Client: The target is bacterial small ribosomal subunit protein bS16: MVKIKLRRMGKKKEPSFRLIVIDGRKQPKSSYIESLGYYNPRSEKENLSVDMERLEYWLRNGAQPTESVKNLINKLKSKEVTQ

The starting antibody Fv is: VH: QVQLQQSGAELVKPGASVKLSCKASGYTFTRYNIYWVKQRPGQGLEWIGEIATSRDTTNFNEKFKSKATLTVDKSSSTAYMQLSSLTSEDSAVYYCTRGWTLDYWGQGTLVTVSA VL: DIQMTQSPASLSVSVGETVTITCRASENIHKNLAWYQQKQGKSPQLLVYAANTLADGVPSRFSGSGSGTQYSLKINSLQSEDFGSYYCQHAYRGSMTFGGGTKLEIK

Computed backbone of the complex, before any changes:
Amino acid sequence: MVKIKLRRMGKKKEPSFRLIVIDGRKQPKSSYIESLGYYNPRSEKENLSVDMERLEYWLRNGAQPTESVKNLINKLKSKEVTQ
Amino acid sequence: QVQLQQSGAELVKPGASVKLSCKASGYTFTRYNIYWVKQRPGQGLEWIGEIATSRDTTNFNEKFKSKATLTVDKSSSTAYMQLSSLTSEDSAVYYCTRGWTLDYWGQGTLVTVSA
Amino acid sequence: DIQMTQSPASLSVSVGETVTITCRASENIHKNLAWYQQKQGKSPQLLVYAANTLADGVPSRFSGSGSGTQYSLKINSLQSEDFGSYYCQHAYRGSMTFGGGTKLEIK
Repeated sequence: MVKIKLRRMGKKKEPSFRLIVIDGRKQPKSSYIESLGYYNPRSEKENLSVDMERLEYWLRNGAQPTESVKNLINKLKSKEVTQ
Repeated sequence: QVQLQQSGAELVKPGASVKLSCKASGYTFTRYNIYWVKQRPGQGLEWIGEIATSRDTTNFNEKFKSKATLTVDKSSSTAYMQLSSLTSEDSAVYYCTRGWTLDYWGQGTLVTVSA
Repeated sequence: DIQMTQSPASLSVSVGETVTITCRASENIHKNLAWYQQKQGKSPQLLVYAANTLADGVPSRFSGSGSGTQYSLKINSLQSEDFGSYYCQHAYRGSMTFGGGTKLEIK
């Protein structure tokens, strides 16, 4: 089963995440199929960047987002509205 | 605010063509696909097709492949649907909506095909 | 081509009741299932996507569930503003299909 996950990168004080597509049957640290973007919650500049067309492609092809990814997608769409 | 503003109602004769517009505002137009949906009076929703606004690539419900043509103008953030060879079966409200997830919808355009 | 069977076609209920609307797909759609509400004379509005994710601003009395071929929308403690039509929709792979709709009427 293909999943869409946030993979932790970066350091403890400055956590960063890569939004990835991965085979959910493989080990958590294994290679991912595709990177969809990043989320840097403490960044003073652009803290969230997602390739929405590639995200849509994977979701429509059965990839399962984790709860954290679902929450992130909602935040992204809400930021579009508030501008 | 995200808005999809659709063009006004159309009264057309059988055999004619009509071009409907959907102007997007309040978001980055090329980030989201635009979907078109048909709803006949008192009926449910029927997907016509979609256009990837960044790539101009289209995907259609087979039923509508020869009926509808989808285009975009990136400079004006506007999507268009042309319906050809109109018949009474094409009389409906036509919606545009933003993908992924269809979270924002235009107000709909009524097309009436009458002899 | 993926068929969507939505039931019931109509339902007459009172304010405060709990309703469940169901949708069955002819094949596994992997939770690529959304629910929409349409009030008379208005555009549809997204309630739920990815089977169980509430869209922003949707009251918590709405919830979606299901996987594989079977999906449900539940409305707890129905309010007067909840009457209207409801549609499920898949967008799995290269196609999109709406369910036939459920008209929710006040008893």

Consultant: All structures and outcomes here are computed predictions, with no binding measurements behind them.

Client: Numbering sequentially along the heavy (H:) and light (L:) chains, with target residues unprefixed, what do H:T53L, H:N59W and L:N32D do?

Consultant: This variant ranks lower. Originally, L:N32 hydrogen-bonds to the L59 backbone, H:N59 grazes R60, and H:T53 has no stable contact. The model cannot place the variant reliably, so the cause is unclear.

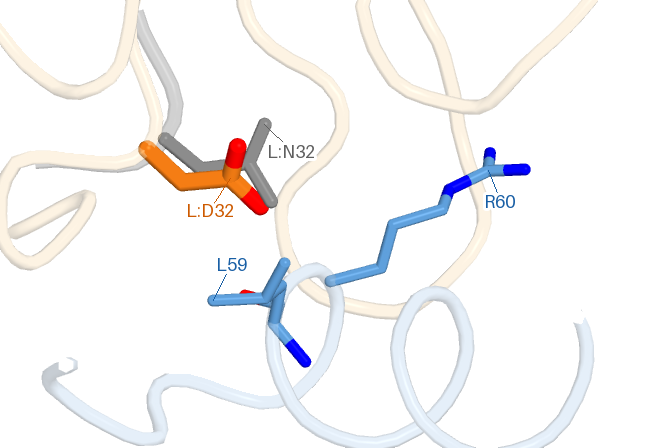
L:N32D overlaid on the earlier pose near L59 and R60, with the old side chain gray, the new one orange and target residues blue. The close-ups each come from a single predicted structure, whose polar contacts are dashed; the description keeps to bonds found in a majority of the models.

Client: What about H:T28S, H:S54L and L:R93K?

Consultant: They are predicted to be neutral, so the working design stays. Leucine loses the serine's hydrogen bond to E53, H:28 still skims E80, and L:K93 keeps a backbone-to-backbone bond with R60. New E80 contacts from H:Y32 and H:R98 may offset the losses.

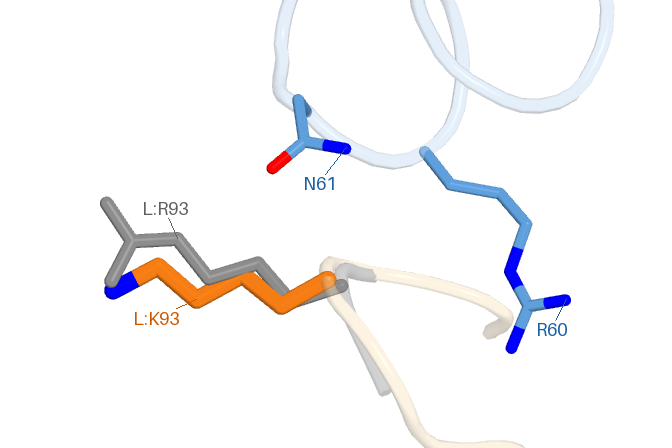
L:R93K beside R60 and N61.

Client: And H:R31Y with L:G94F?

Consultant: Predicted affinity falls. H:R31, in CDR-H1, lies against M52 and forms a salt bridge with E80, while L:G94 brushes R60. Losing the charge or crowding CDR-L3 could hurt, but there is no dependable pose to tell.

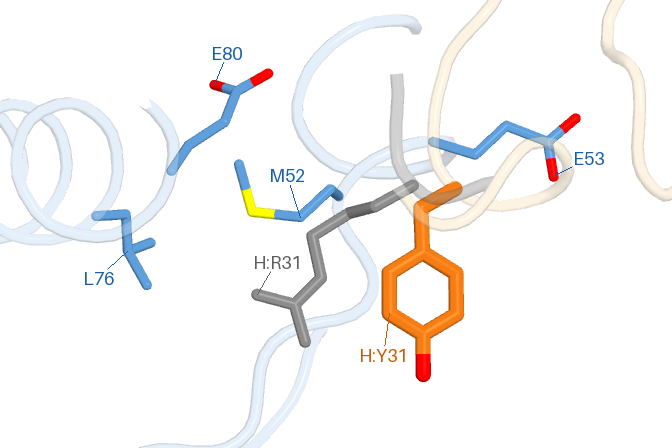
H:R31Y with M52, E53, L76 and E80.

Client: How do H:T30A, H:Y32F and L:R93W fare?

Consultant: They come out behind in the prediction. Beforehand, H:Y32 rests on M52, the L:R93 backbone bonds to R60, and H:T30 has no lasting contact. The variant's placement is too uncertain to blame any one edit.

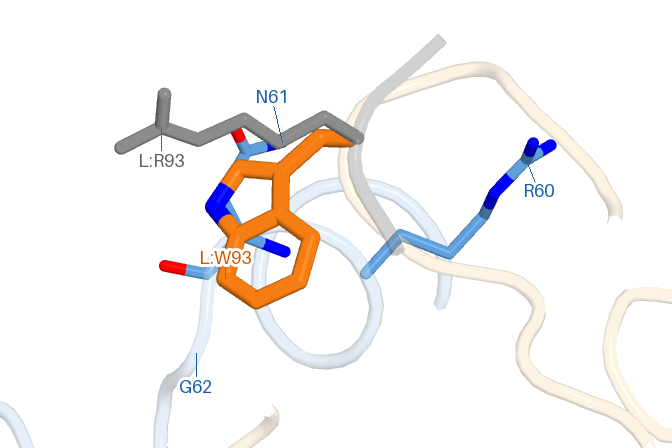
L:R93W overlaid on the earlier pose near R60, N61 and G62.

Client: What does L:A91W do alone?

Consultant: Predicted affinity rises, and this becomes the working design. This CDR-L3 position keeps its backbone hydrogen bond to R60. H:Y35 and H:W100 now pack against R60, and the H:N33 backbone bonds to E56, although some light-chain contacts disappear. The larger ring may help indirectly, by settling the heavy chain around R60.

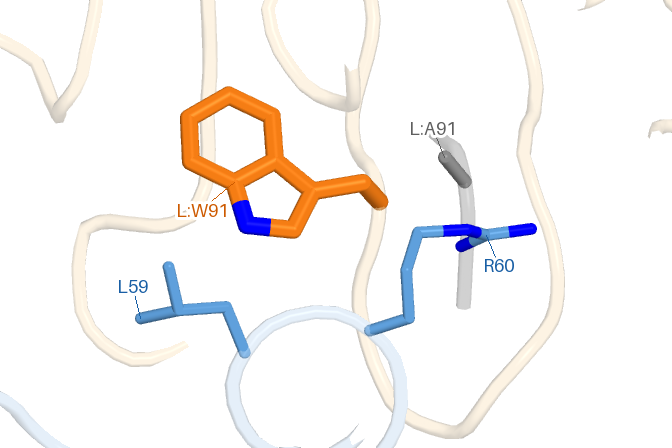
L:A91W beside L59 and R60.

Client: What happens with H:G26S and H:N33Y?

Consultant: The variant ranks higher, and both edits carry forward. H:N33 contacts only E56, whereas tyrosine spreads across E53, E56 and Y57 and retains the backbone bond. H:26 merely trades a glancing contact with T82 for one with E80. Broader coverage of the helix is the likelier explanation, though neither edit is isolated.

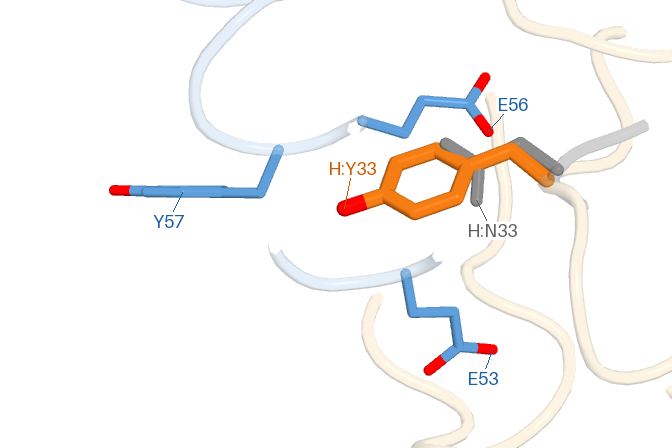
H:N33Y with E53, E56 and Y57.

Client: How about H:S26E and H:Y35D?

Consultant: The pair is predicted to be deleterious. H:Y35 hydrogen-bonds to E56 and leans on R60, while aspartate offers only a salt bridge to R60. Two CDR-L3 backbone bonds to R60 also vanish, and H:E26 hardly reaches the target. The new charge pair apparently cannot repay those losses.

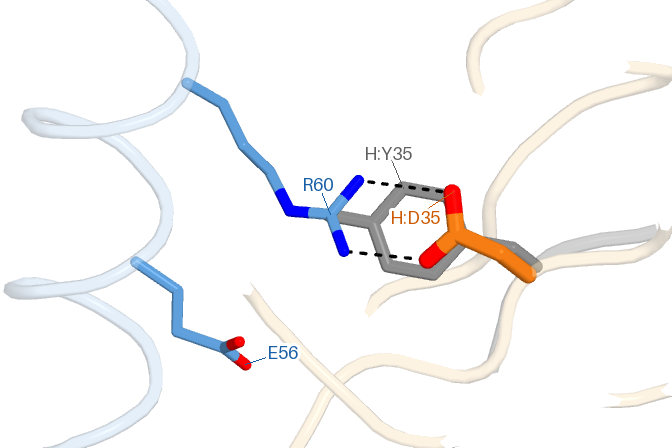
H:Y35D beside E56 and R60.

Client: What of H:F29I, H:S54K and L:R93K?

Consultant: By the model, this variant is more likely to bind, and it becomes the working design. The edited residues explain little: H:29 has no stable contact either way, H:54 keeps its backbone bond to E53 but loses packing, and L:93 stays marginal. The benefit may lie in new hydrogen bonds nearby, from H:R31 to the L76 backbone, H:Y32 to E80, and H:Y33 to the E53 backbone.

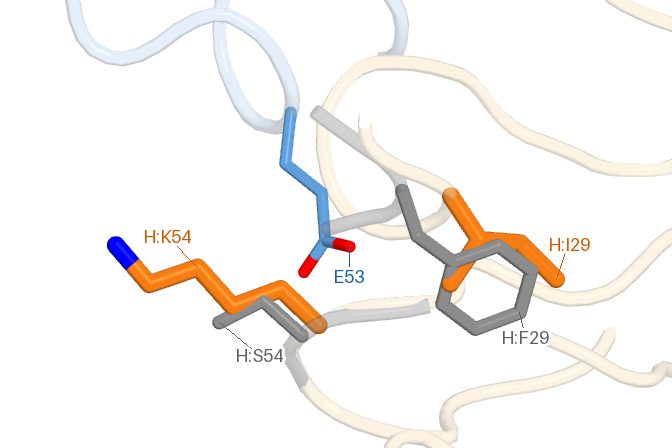
H:S54K and H:F29I, shown with E53.

Client: And H:K54Q with H:R98G?

Consultant: Predicted affinity falls sharply. Glutamine preserves the backbone bond to E53, but glycine removes the salt bridge between CDR-H3 and E80, and H:R31 and H:Y33 lose hydrogen bonds. The missing arginine, perhaps with a looser loop, is the main suspect, though the edits come together.

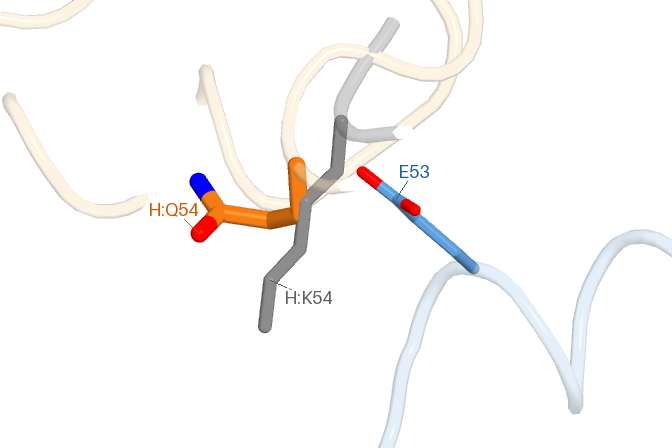
H:K54Q beside E53.

Client: What follows from H:R31N, H:W100E and L:N32T?

Consultant: The variant ranks far lower. In the working design, H:W100 covers E56, L59, R60 and I73, H:R31 contacts M52 and L76, and L:N32 meets G62. No reliable pose emerges afterward. Glutamate plausibly suits that partly hydrophobic patch beside acidic E56 poorly, but the other edits may contribute.

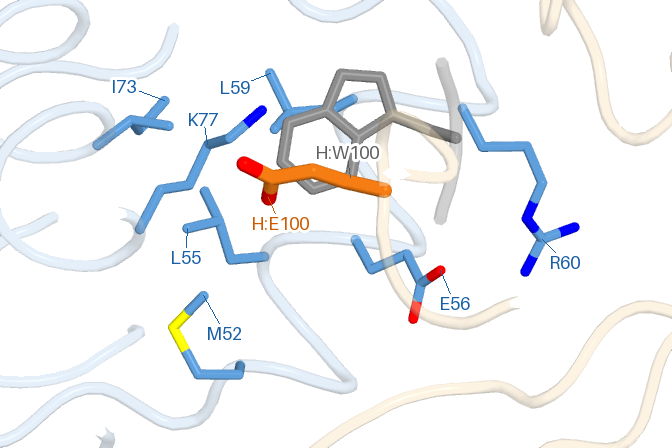
H:W100E amid M52, E56, L59, R60 and I73.

Client: How do H:Y32L, H:N59F and L:N32S compare?

Consultant: They come out behind in the prediction. H:F59 gains packing against Y57, and L:S32 swaps G62 packing for a hydrogen bond to Q64. However, leucine gives up the packing of H:Y32 on M52 and E80 and its hydrogen bond to E80, and neighboring H:R31 loses its hold too. Those losses seem to outweigh the gains.

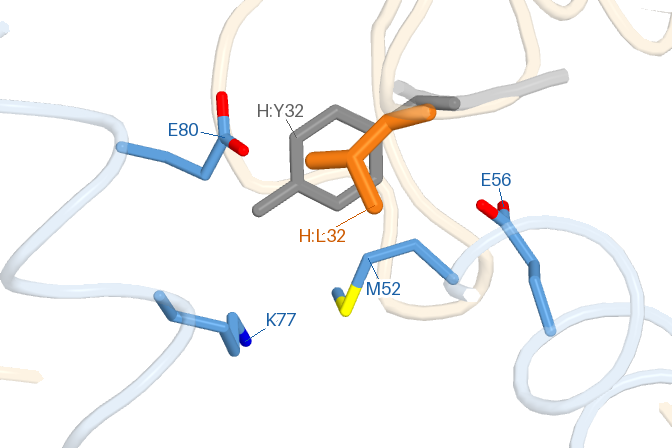
H:Y32L with M52, E56, K77 and E80.

Client: What about H:Y35K?

Consultant: It is much less likely to bind, by the model. Lysine makes a salt bridge with E56 but puts positive charge beside R60, where the ring otherwise packs. Repulsion and lost H:Y33 hydrogen bonds probably cost more than the bridge provides.

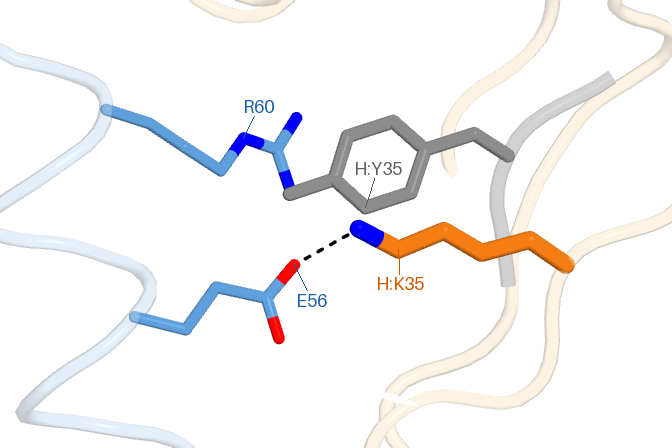
H:Y35K beside E56 and R60.

Client: And H:A52G, H:T53H and L:Y49W?

Consultant: This variant ranks lower. Framework residue L:49 goes from skimming N74 to packing against I73, N74 and K77, and H:53 retains its backbone bond to E53. Glycine, though, loses the alanine's packing on E53, and H:Y33 loses bonds to E53 and E56. Extra contact on one helix may not compensate for loosening the other.

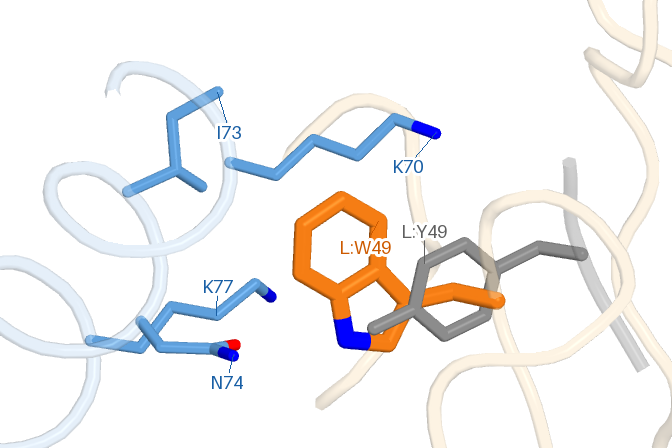
L:Y49W with K70, I73, N74 and K77.

Client: What does H:R55L do?

Consultant: It is predicted to be strongly deleterious. This CDR-H2 arginine forms salt bridges with D51 and E53 and packs against E53 and R54. Leucine holds no stable contact, and the pose moves, suggesting that the long, positive side chain anchors the antibody at this acidic patch.

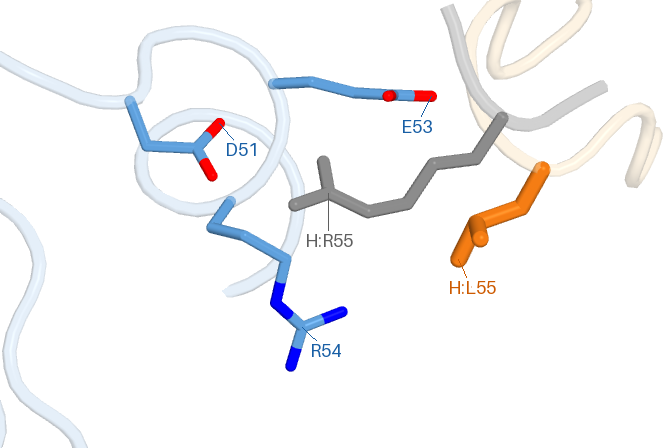
H:R55L with D51, E53 and R54.

Client: How about H:Y35E with L:Y92H?

Consultant: Predicted affinity falls steeply. Glutamate pairs with R60 but sits near the like charge of E56, the tyrosine's hydrogen-bond partner. Histidine also weakens the L:92 contact with G62, so the blame may be shared. With opposite target charges flanking H:35, a charge of either sign seems to fit badly.

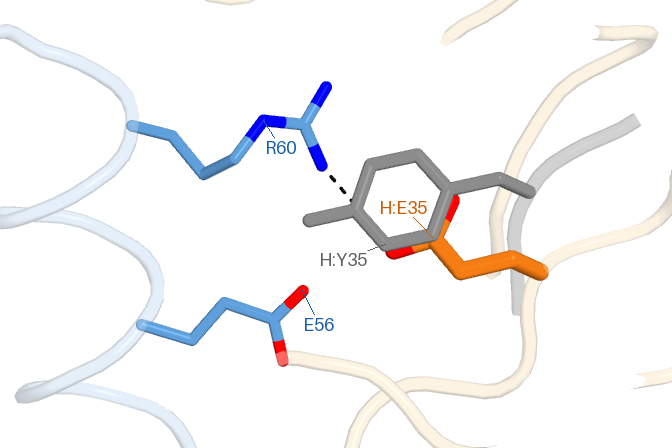
H:Y35E beside E56 and R60.

Client: Which design is best overall?

Consultant: The working design carrying H:G26S, H:F29I, H:N33Y, H:S54K, L:A91W and L:R93K ranks far above the start, with a confidently predicted interface. Its sequence is: VH: QVQLQQSGAELVKPGASVKLSCKASSYTITRYYIYWVKQRPGQGLEWIGEIATKRDTTNFNEKFKSKATLTVDKSSSTAYMQLSSLTSEDSAVYYCTRGWTLDYWGQGTLVTVSA VL: DIQMTQSPASLSVSVGETVTITCRASENIHKNLAWYQQKQGKSPQLLVYAANTLADGVPSRFSGSGSGTQYSLKINSLQSEDFGSYYCQHWYKGSMTFGGGTKLEIK

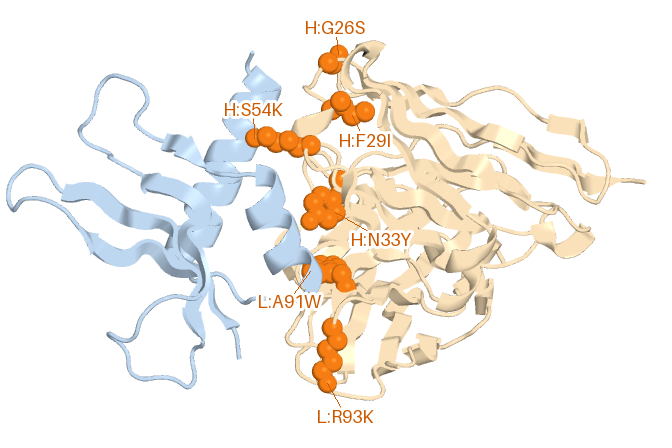
The whole final complex, with the target pale blue, the binder pale orange and side chains that differ from the start as orange spheres.

Client: What does this target want from a binder?

Consultant: The predictions favor aromatic side chains along the helix from E53 to R60: tyrosines at H:33 and H:35, which both pack and hydrogen-bond, and tryptophans at H:100 and L:91 around L59 and R60. They also favor arginines facing the acidic residues, H:R55 at D51 and E53 and H:R98 at E80, with H:R31 and H:Y32 covering M52.

They disfavor a charge at H:35, removing those arginines, and shrinking the rings at H:32 or H:100, although several of these lessons rest on combined edits. A new salt bridge or extra peripheral packing is not expected to help when it comes at the expense of these central contacts.